Nanobody swaps against an archaeal PqqD family protein

The target is a PqqD family protein from Archaea: MELEKLYKKGNVARAEDGSLLLVNDDKVAYSVNEVVIMIWDVCNGISFKELVNVIASSSGEDTAQLKPALEGLINEMVEAKLIEIR

The starting nanobody, numbered sequentially along its chain, is: QVQLVESGGGLVQAGGSLRLSCTASGRTFGRLIMAWFRQAPGKERDRVSAISSDGGETWYHDSVKGRFTISRDNAKNTVYLQMNSLKPEDTAVYYCAAWPPGRGEYSISRVYWGQGTQVTVSS

A model of the two together, with the target as the first chain:
């Protein structure tokens, strides 16, 4: 895990009403919020540890509480083919 | 798994009305946000209207406000779009969409789509 890197996959689709979707390469869409878009967007070859540090710095959240929430999200996004682990 | 089936599309003259229905198969329809999207040829799919799981909150694109009304009947697992004062610009394939409400700030929700129903408004 510490040597593995996270890479975003898919594309953002924005409707004219401001709603946010992430669409994977199989054209499956997921409803997301602005925070999830930011997290997905920073996954450009960083490790999970680096991701936790970036989000903790910007949010001010305690890493002990943030880490399990981010791990859950990343697992969902890997299953959804929105993040690839390499 | 959720399957969505739209009905009620067709050909109508400008100024006329149609009522679209979308019935979801599955056990927990009262837990889904429901929405109508439309896609005209050569354009992106845009959200037309949405309704919260309990029906207490609705949203409308500015281009349909005052003309379209979304409603739901959770006992029948059905969402409706009443379309009044139809214009040729409303011509599109209309898609029903559904997803669960967010579980928190760090989550995603898969969007389920119907196959679409054609609405054609002639002048």
């Amino acid at each position: 895990m510490e040597l593995e890197k996270l890479y975003k996959k898919g594309n953002v689709a924005r409707a004219e009403d401001g709603s946010l979707l992430l669409v994977n390469d199989d054209k499956v869409a997921y409803s997301v919020n602005e925070v999830v878009i930011m997290i997905w967007d920073v996954c450009n070859g960083i490790s999970f540890k680096e991701l936790v540090n970036v989000i903790a710095s910007s949010s001010g959240e305690d890493t002990a509480q943030l880490k399990p929430a981010l791990e859950g999200l990343i697992n969902e996004m890997v299953e959804a083919k929105l993040i690839e682990i390499r | 798994q959720v399957q969505l089936v739209e009905s009620g599309g067709g050909l109508v003259q400008a100024g006329g009305s149609l009522r679209l229905s979308c019935t979801a198969s599955g056990r927990t329809f009262g837990r889904l946000i429901m929405a109508w999207f439309r896609q005209a040829p050569g354009k992106e799919r845009d959200r037309v209207s949405a309704i919260s799981s309990d029906g207490g909150e609705t949203w409308y694109h500015d281009s349909v406000k005052g003309r379209f009304t979304i409603s739901r009947d959770n006992a029948k697992n059905t969402v409706y779009l009443q379309m009044n004062s139809l214009k040729p610009e409303d011509t599109a394939v209309y898609y029903c969409a559904a997803w669960p409400p967010g579980r928190g700030e760090y989550s995603i929700s898969r969007v389920y789509w119907g196959q679409g129903t054609q609405v054609t408004v002639s002048s």

All structures and outcomes here are computed rather than measured, with each effect judged by comparing predicted interfaces.

What happens with Y106G, in the binder's CDR3 loop, where the tyrosine lies against target V35, I39, L66, A69, L70 and L73 and hydrogen bonds to E61? The variant ranks worse than the starting design, which remains the current lead. It cannot be placed reliably on the target, probably because glycine leaves nothing to cover this hydrophobic patch on the helices.

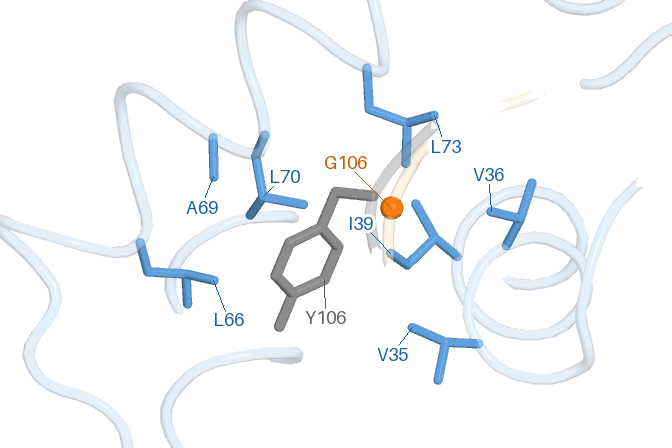
Y106G near target V35, I39, L66, L70 and L73, with the old side chain gray, the new one orange and target residues blue. Each close-up shows one of several predicted models, with close polar atoms joined by dashes; the discussion ignores those that don't recur across predictions.

How does P100K/I108P/V111M fare? In CDR3, P100 has no lasting target contact, I108 touches target Y30, V32, E76 and M77 with a backbone hydrogen bond to E76, and V111 rests on target A29, Y30 and S31, pairing its backbone with A29. Predicted affinity is lower, and the swaps are dropped. No dependable binding mode emerges. Proline may distort the backbone at 108, but the loss cannot be pinned on any one swap.

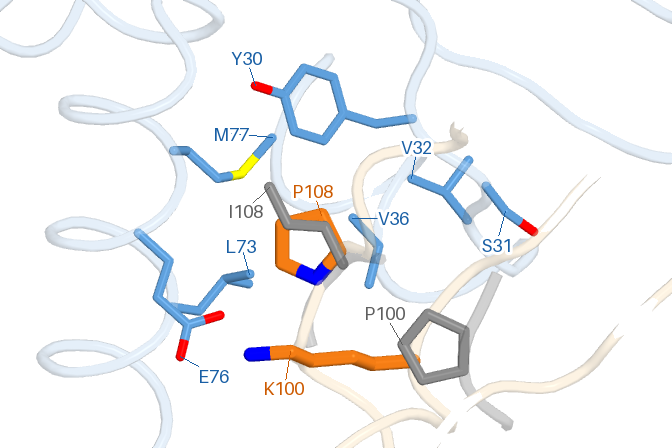
I108P and P100K, shown with target Y30, V32, E76 and M77.

What about I108Y alone, which sets an aromatic ring where isoleucine meets target Y30, V32, E76 and M77? It ranks worse than the current lead, and its position on the target is uncertain. The site may suit the shape of isoleucine more closely than that of a bulky ring with a polar tip.

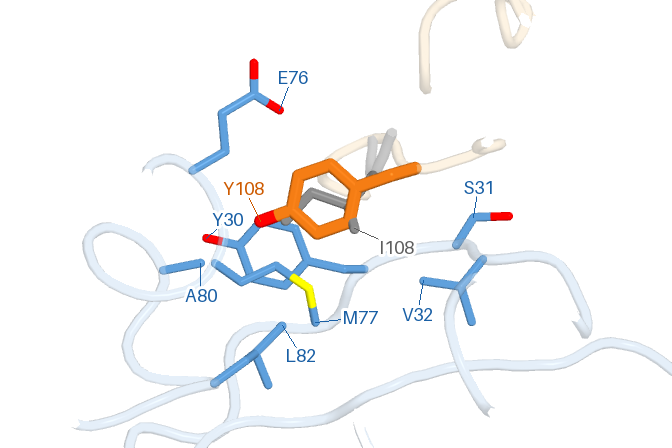
I108Y among target Y30, V32, E76, M77, A80 and L82.

Does G56S matter, at a CDR2 glycine with no regular partner on the target? The ranking is about the same, so the current lead stays. Serine finds no partner either, which likely explains why the added hydroxyl makes little difference.

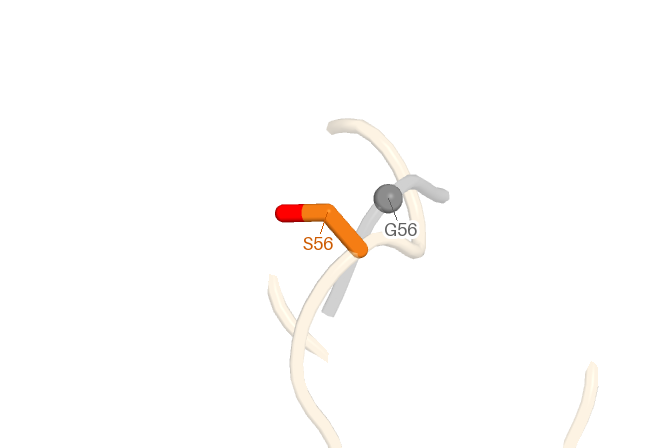
G56S, with no target residue near enough to draw.

What comes of G102L, at a CDR3 glycine that makes no lasting target contact? The variant ranks far better and becomes the current lead. Leucine now reaches target V32 and N33, in the loop between a strand and a helix. It plausibly buries surface that glycine leaves open, and it may also make CDR3 less floppy.

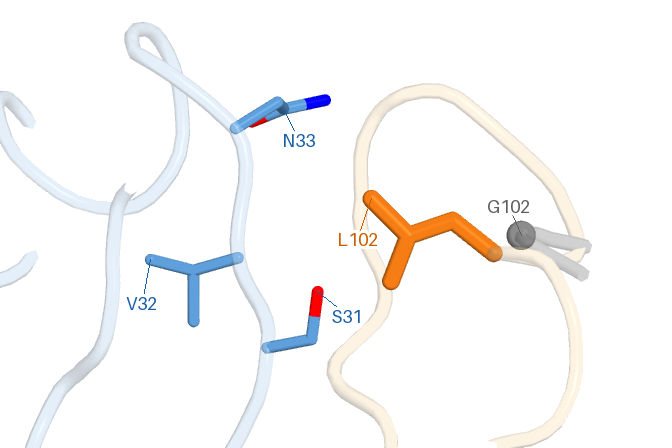
G102L beside target S31, V32 and N33.

With L102 in place, how does G56S do, the glycine still being clear of the target? Predicted affinity is essentially unchanged, and the swap is not kept. Serine again stays out of the interface.

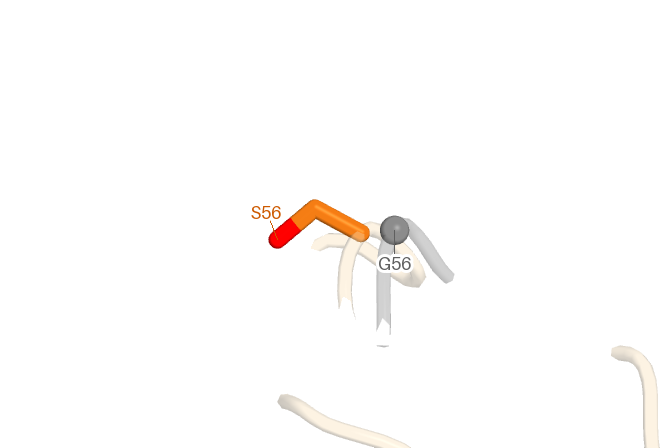
G56S in the binder carrying L102, with no target residue in drawing range.

Where does I108L/S109G/R110K land? In this CDR3 stretch, I108 sits against target Y30, V32, E76 and M77, S109 pairs its backbone with target S31, and R110 leans on target V28 and Y30. It ranks worse than the current lead and is set aside. G109 and K110 preserve the old contacts, while L108 trades target V32 for L73 and makes a backbone hydrogen bond to E76. A shifted fit at 108 or a looser backbone at 109 could be responsible, though the variant does not separate the swaps.

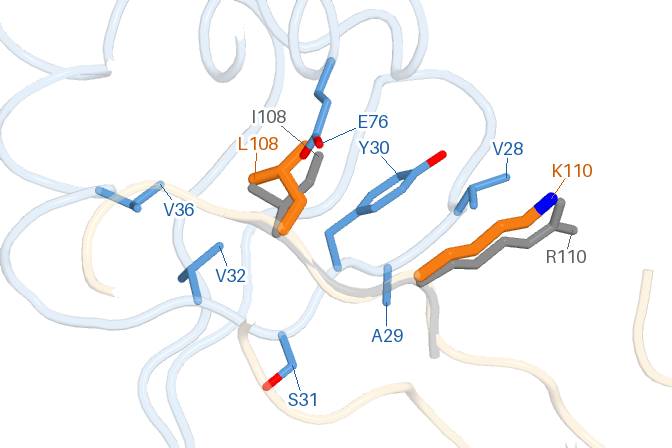
I108L and R110K, shown with target V28, Y30, V32 and E76.

And I108Q, which offers an amide to target Y30, V32, E76 and M77 in place of isoleucine? Predicted affinity is far lower, and the binder has no convincing placement. Glutamine is flexible and polar, and this largely nonpolar site probably cannot replace the hydrogen bonds it makes with water.

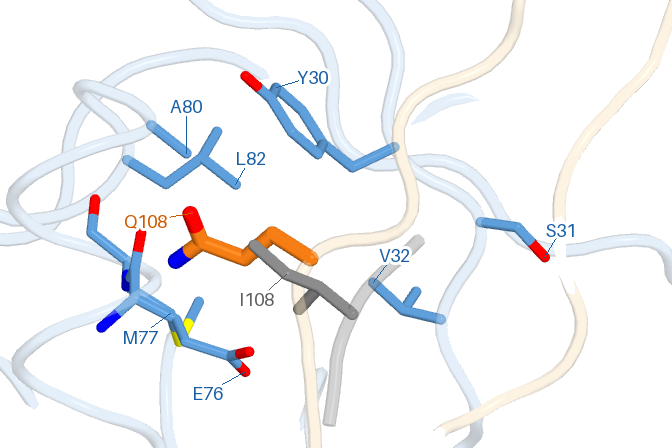
I108Q, overlaid on the earlier design's pose, near target Y30, V32, E76 and M77.

What is the effect of M34L, at a CDR1 methionine that does not engage the target? The variant ranks about level with the current lead, which stays as it is. Leucine does not engage the target either, and one hydrophobic side chain seems to stand in for the other.

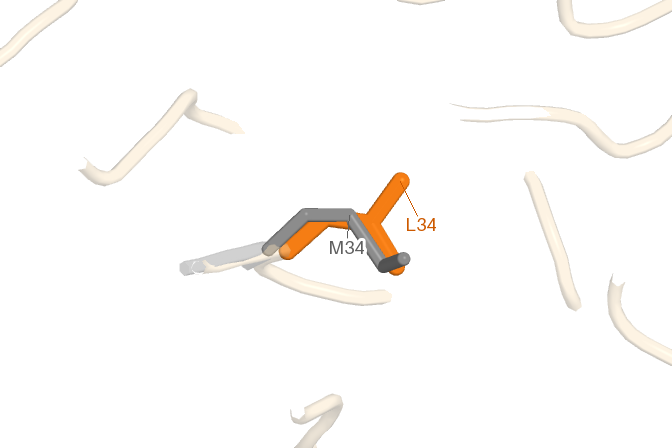
M34L, with no target residue close enough to show.

How does E105P turn out, given that this CDR3 glutamate hydrogen bonds through its backbone to target N33, touches V35 and lies near the acidic E61? It ranks better and takes over as the current lead. Proline keeps the bond to N33, gives up the V35 contact and removes the negative charge beside E61. Elsewhere, binder D46 no longer sits close to the similarly charged target E16. Less repulsion is a likely reason for the gain, and proline may also steady the loop.

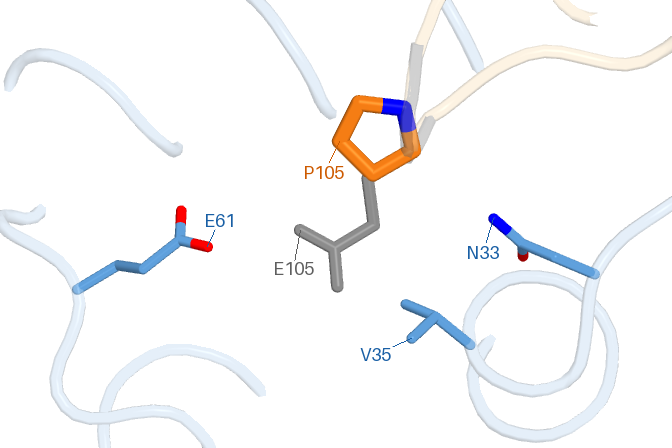
E105P next to target N33, V35 and E61.

What follows from G30S/M34L/P100L, which changes two CDR1 residues and one in CDR3, none in lasting contact with the target? Predicted affinity is higher, and all three swaps are carried into the current lead. The new residues also stay off the target, although framework residue D46 now touches target E16 and hydrogen bonds to its backbone, bringing their like charges close again. Contacts at the swapped positions do not explain the gain, which may come from altered loop shape. M34L alone is neutral in the earlier variant, but its share in this combination is unknown.

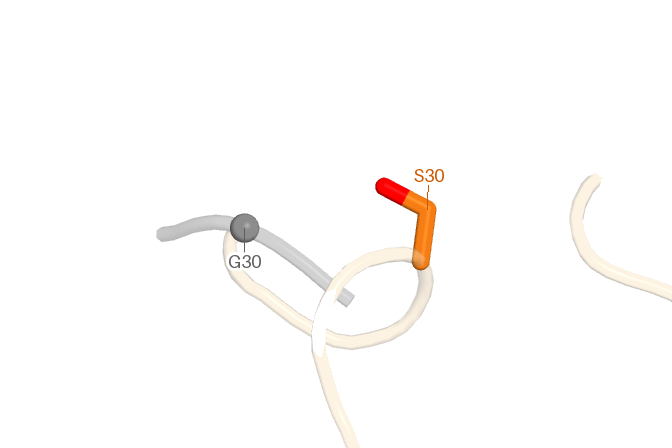
G30S, with the old binder overlaid on the new pose and no target residue near enough to draw.

What does S107T/R110Y/V111T do? Binder S107 only grazes target V36, L73 and E76, R110 rests on target V28 and Y30, and V111 covers target A29, Y30 and S31 while pairing its backbone with A29. The variant ranks far worse, and no trustworthy bound arrangement appears. Together the swaps may upset the way CDR3 lies along the target's strand, but their separate effects are unresolved.

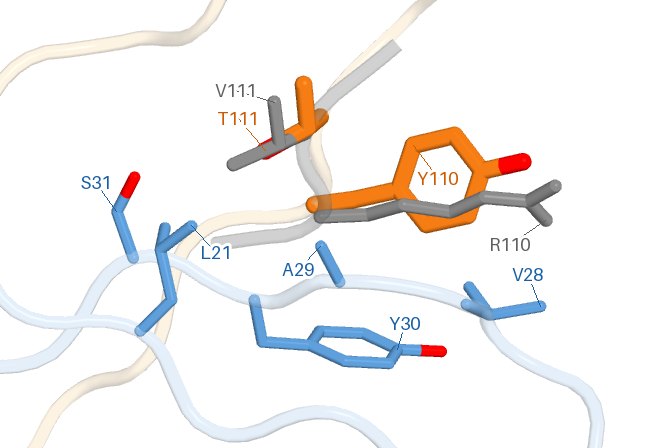
V111T and R110Y along target L21, V28, A29, Y30 and S31.

How about Y106R, replacing the ring that lies among target V35, I39, L66, A69, L70 and L73 and both touches and hydrogen bonds to E61? Predicted affinity is far lower than for the current lead, and the modelled placement is unreliable. Arginine could in principle pair with E61, but the rest of the patch is hydrophobic and probably favors a broad ring over a charged, flexible chain.

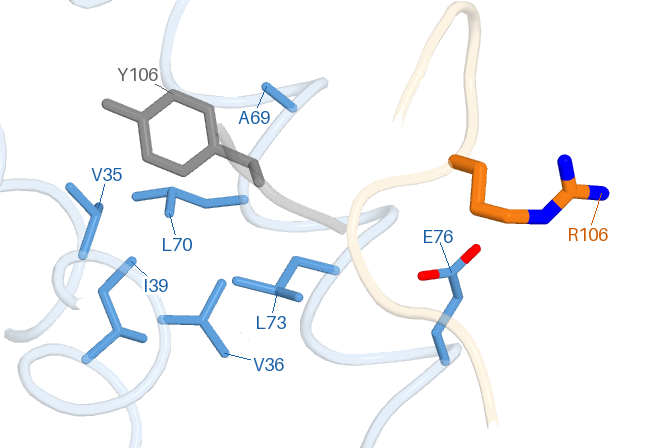
Y106R, overlaid on the earlier design's pose, near target V35, I39, A69, L70 and L73.

And Y106S, which keeps a hydroxyl but removes the ring from that same patch beside target E61? This variant ranks far worse. Serine touches only target L73 and makes no bond to E61, while the like charges of binder D46 and target E16 move apart. Taken with glycine and arginine, the result suggests that position 106 depends on tyrosine's nonpolar bulk and reach.

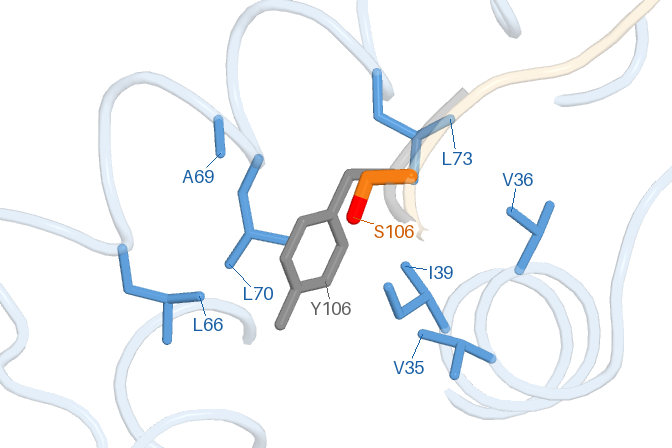
Y106S facing target V35, I39, L66, A69, L70 and L73.

What happens when I108H puts an imidazole where isoleucine contacts target Y30, V32, E76 and M77? Predicted affinity is far lower, with no well-defined binding mode. A flat, polar ring seems to match this site in neither shape nor chemistry, in keeping with the tyrosine and glutamine results.

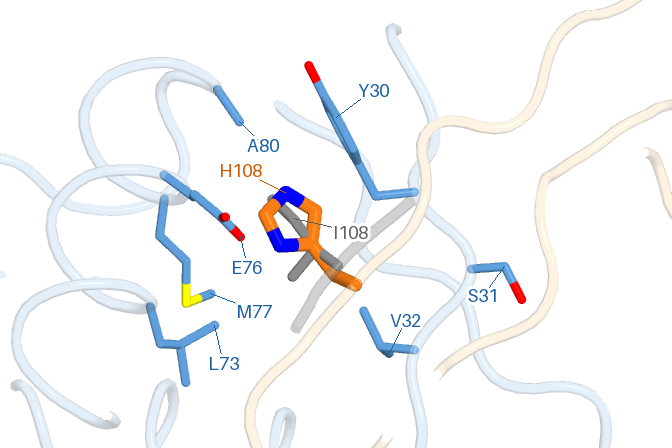
I108H among target Y30, V32, L73, E76 and M77.

How does L102V compare, shortening the side chain that rests on target V32 in the current lead? It ranks far worse. Valine still touches V32 and adds target S31. In the framework, binder R47 gains a hydrogen bond to target S19, while binder D46 loses its bond to the backbone of target E16. These contacts do not readily explain so large a drop, though valine's branching next to the backbone may change how the loop sits.

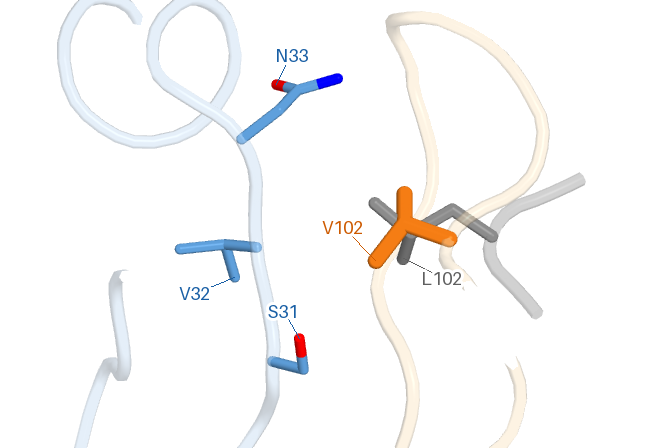
L102V beside target S31, V32 and N33.

What results from S30G/L102P/P105E, where binder S30 is off the target, L102 touches target V32, and P105 makes a backbone hydrogen bond to target N33? Predicted affinity is far lower, and the current lead stands. P102 has no lasting contact and G30 stays off the target, while E105 keeps the N33 bond, regains target V35 and returns a negative charge to the vicinity of E61. Binder W99 gains a hydrogen bond to target S31, but binder D46 parts from target E16. Lost packing at 102 and renewed repulsion at 105 would fit the earlier single swaps, although neither is isolated here.

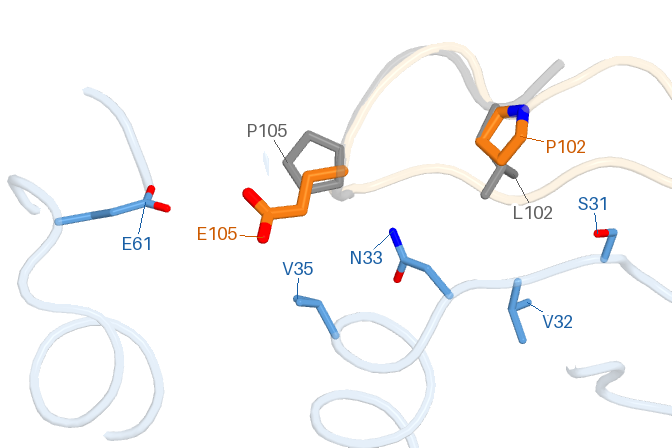
P105E and L102P, shown with target S31, V32, N33, V35 and E61.

Which design is best overall? It is the starting nanobody with G30S/M34L/P100L/G102L/E105P, which ranks far better than the start and has an interface predicted with moderate confidence.

Its sequence is: QVQLVESGGGLVQAGGSLRLSCTASGRTFSRLILAWFRQAPGKERDRVSAISSDGGETWYHDSVKGRFTISRDNAKNTVYLQMNSLKPEDTAVYYCAAWLPLRGPYSISRVYWGQGTQVTVSS

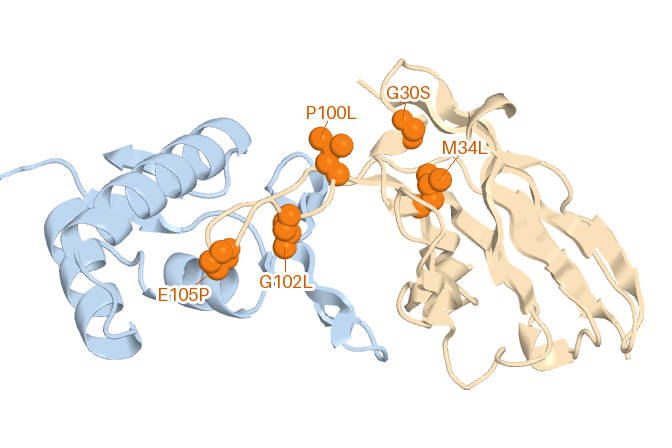
The whole final complex, with the target pale blue, the binder pale orange and the side chains that differ from the start as orange spheres.

What does this target want from a binder? The predictions favor a CDR3 that covers hydrophobic surface while running along the target's strand. They favor tyrosine at binder position 106, spanning the helical patch from target V35 and I39 to L73 and bonding to E61, and isoleucine at 108, against target Y30, V32, E76 and M77. Leucine at 102, on target V32, gives the largest gain from a single swap, and uncharged proline is preferred to glutamate at 105.

Binder S109 and V111 pair their backbones with target S31 and A29, with R110 lying on target V28 and Y30, though these positions are only ever swapped in groups. Around this core, the final model shows salt bridges from binder R47 to target D17 and from binder R103 to target E76. Binder D46, W59 and W99 touch target E16, D17 and S31 respectively. No swap tests these outer residues directly.

The predictions argue against small or charged residues at 106, polar or aromatic ones at 108, valine or glycine at 102, and a negative charge beside target E61. Even conservative swaps within the contact loop can lower predicted affinity, whereas G56S and M34L, away from the interface, make little difference on their own.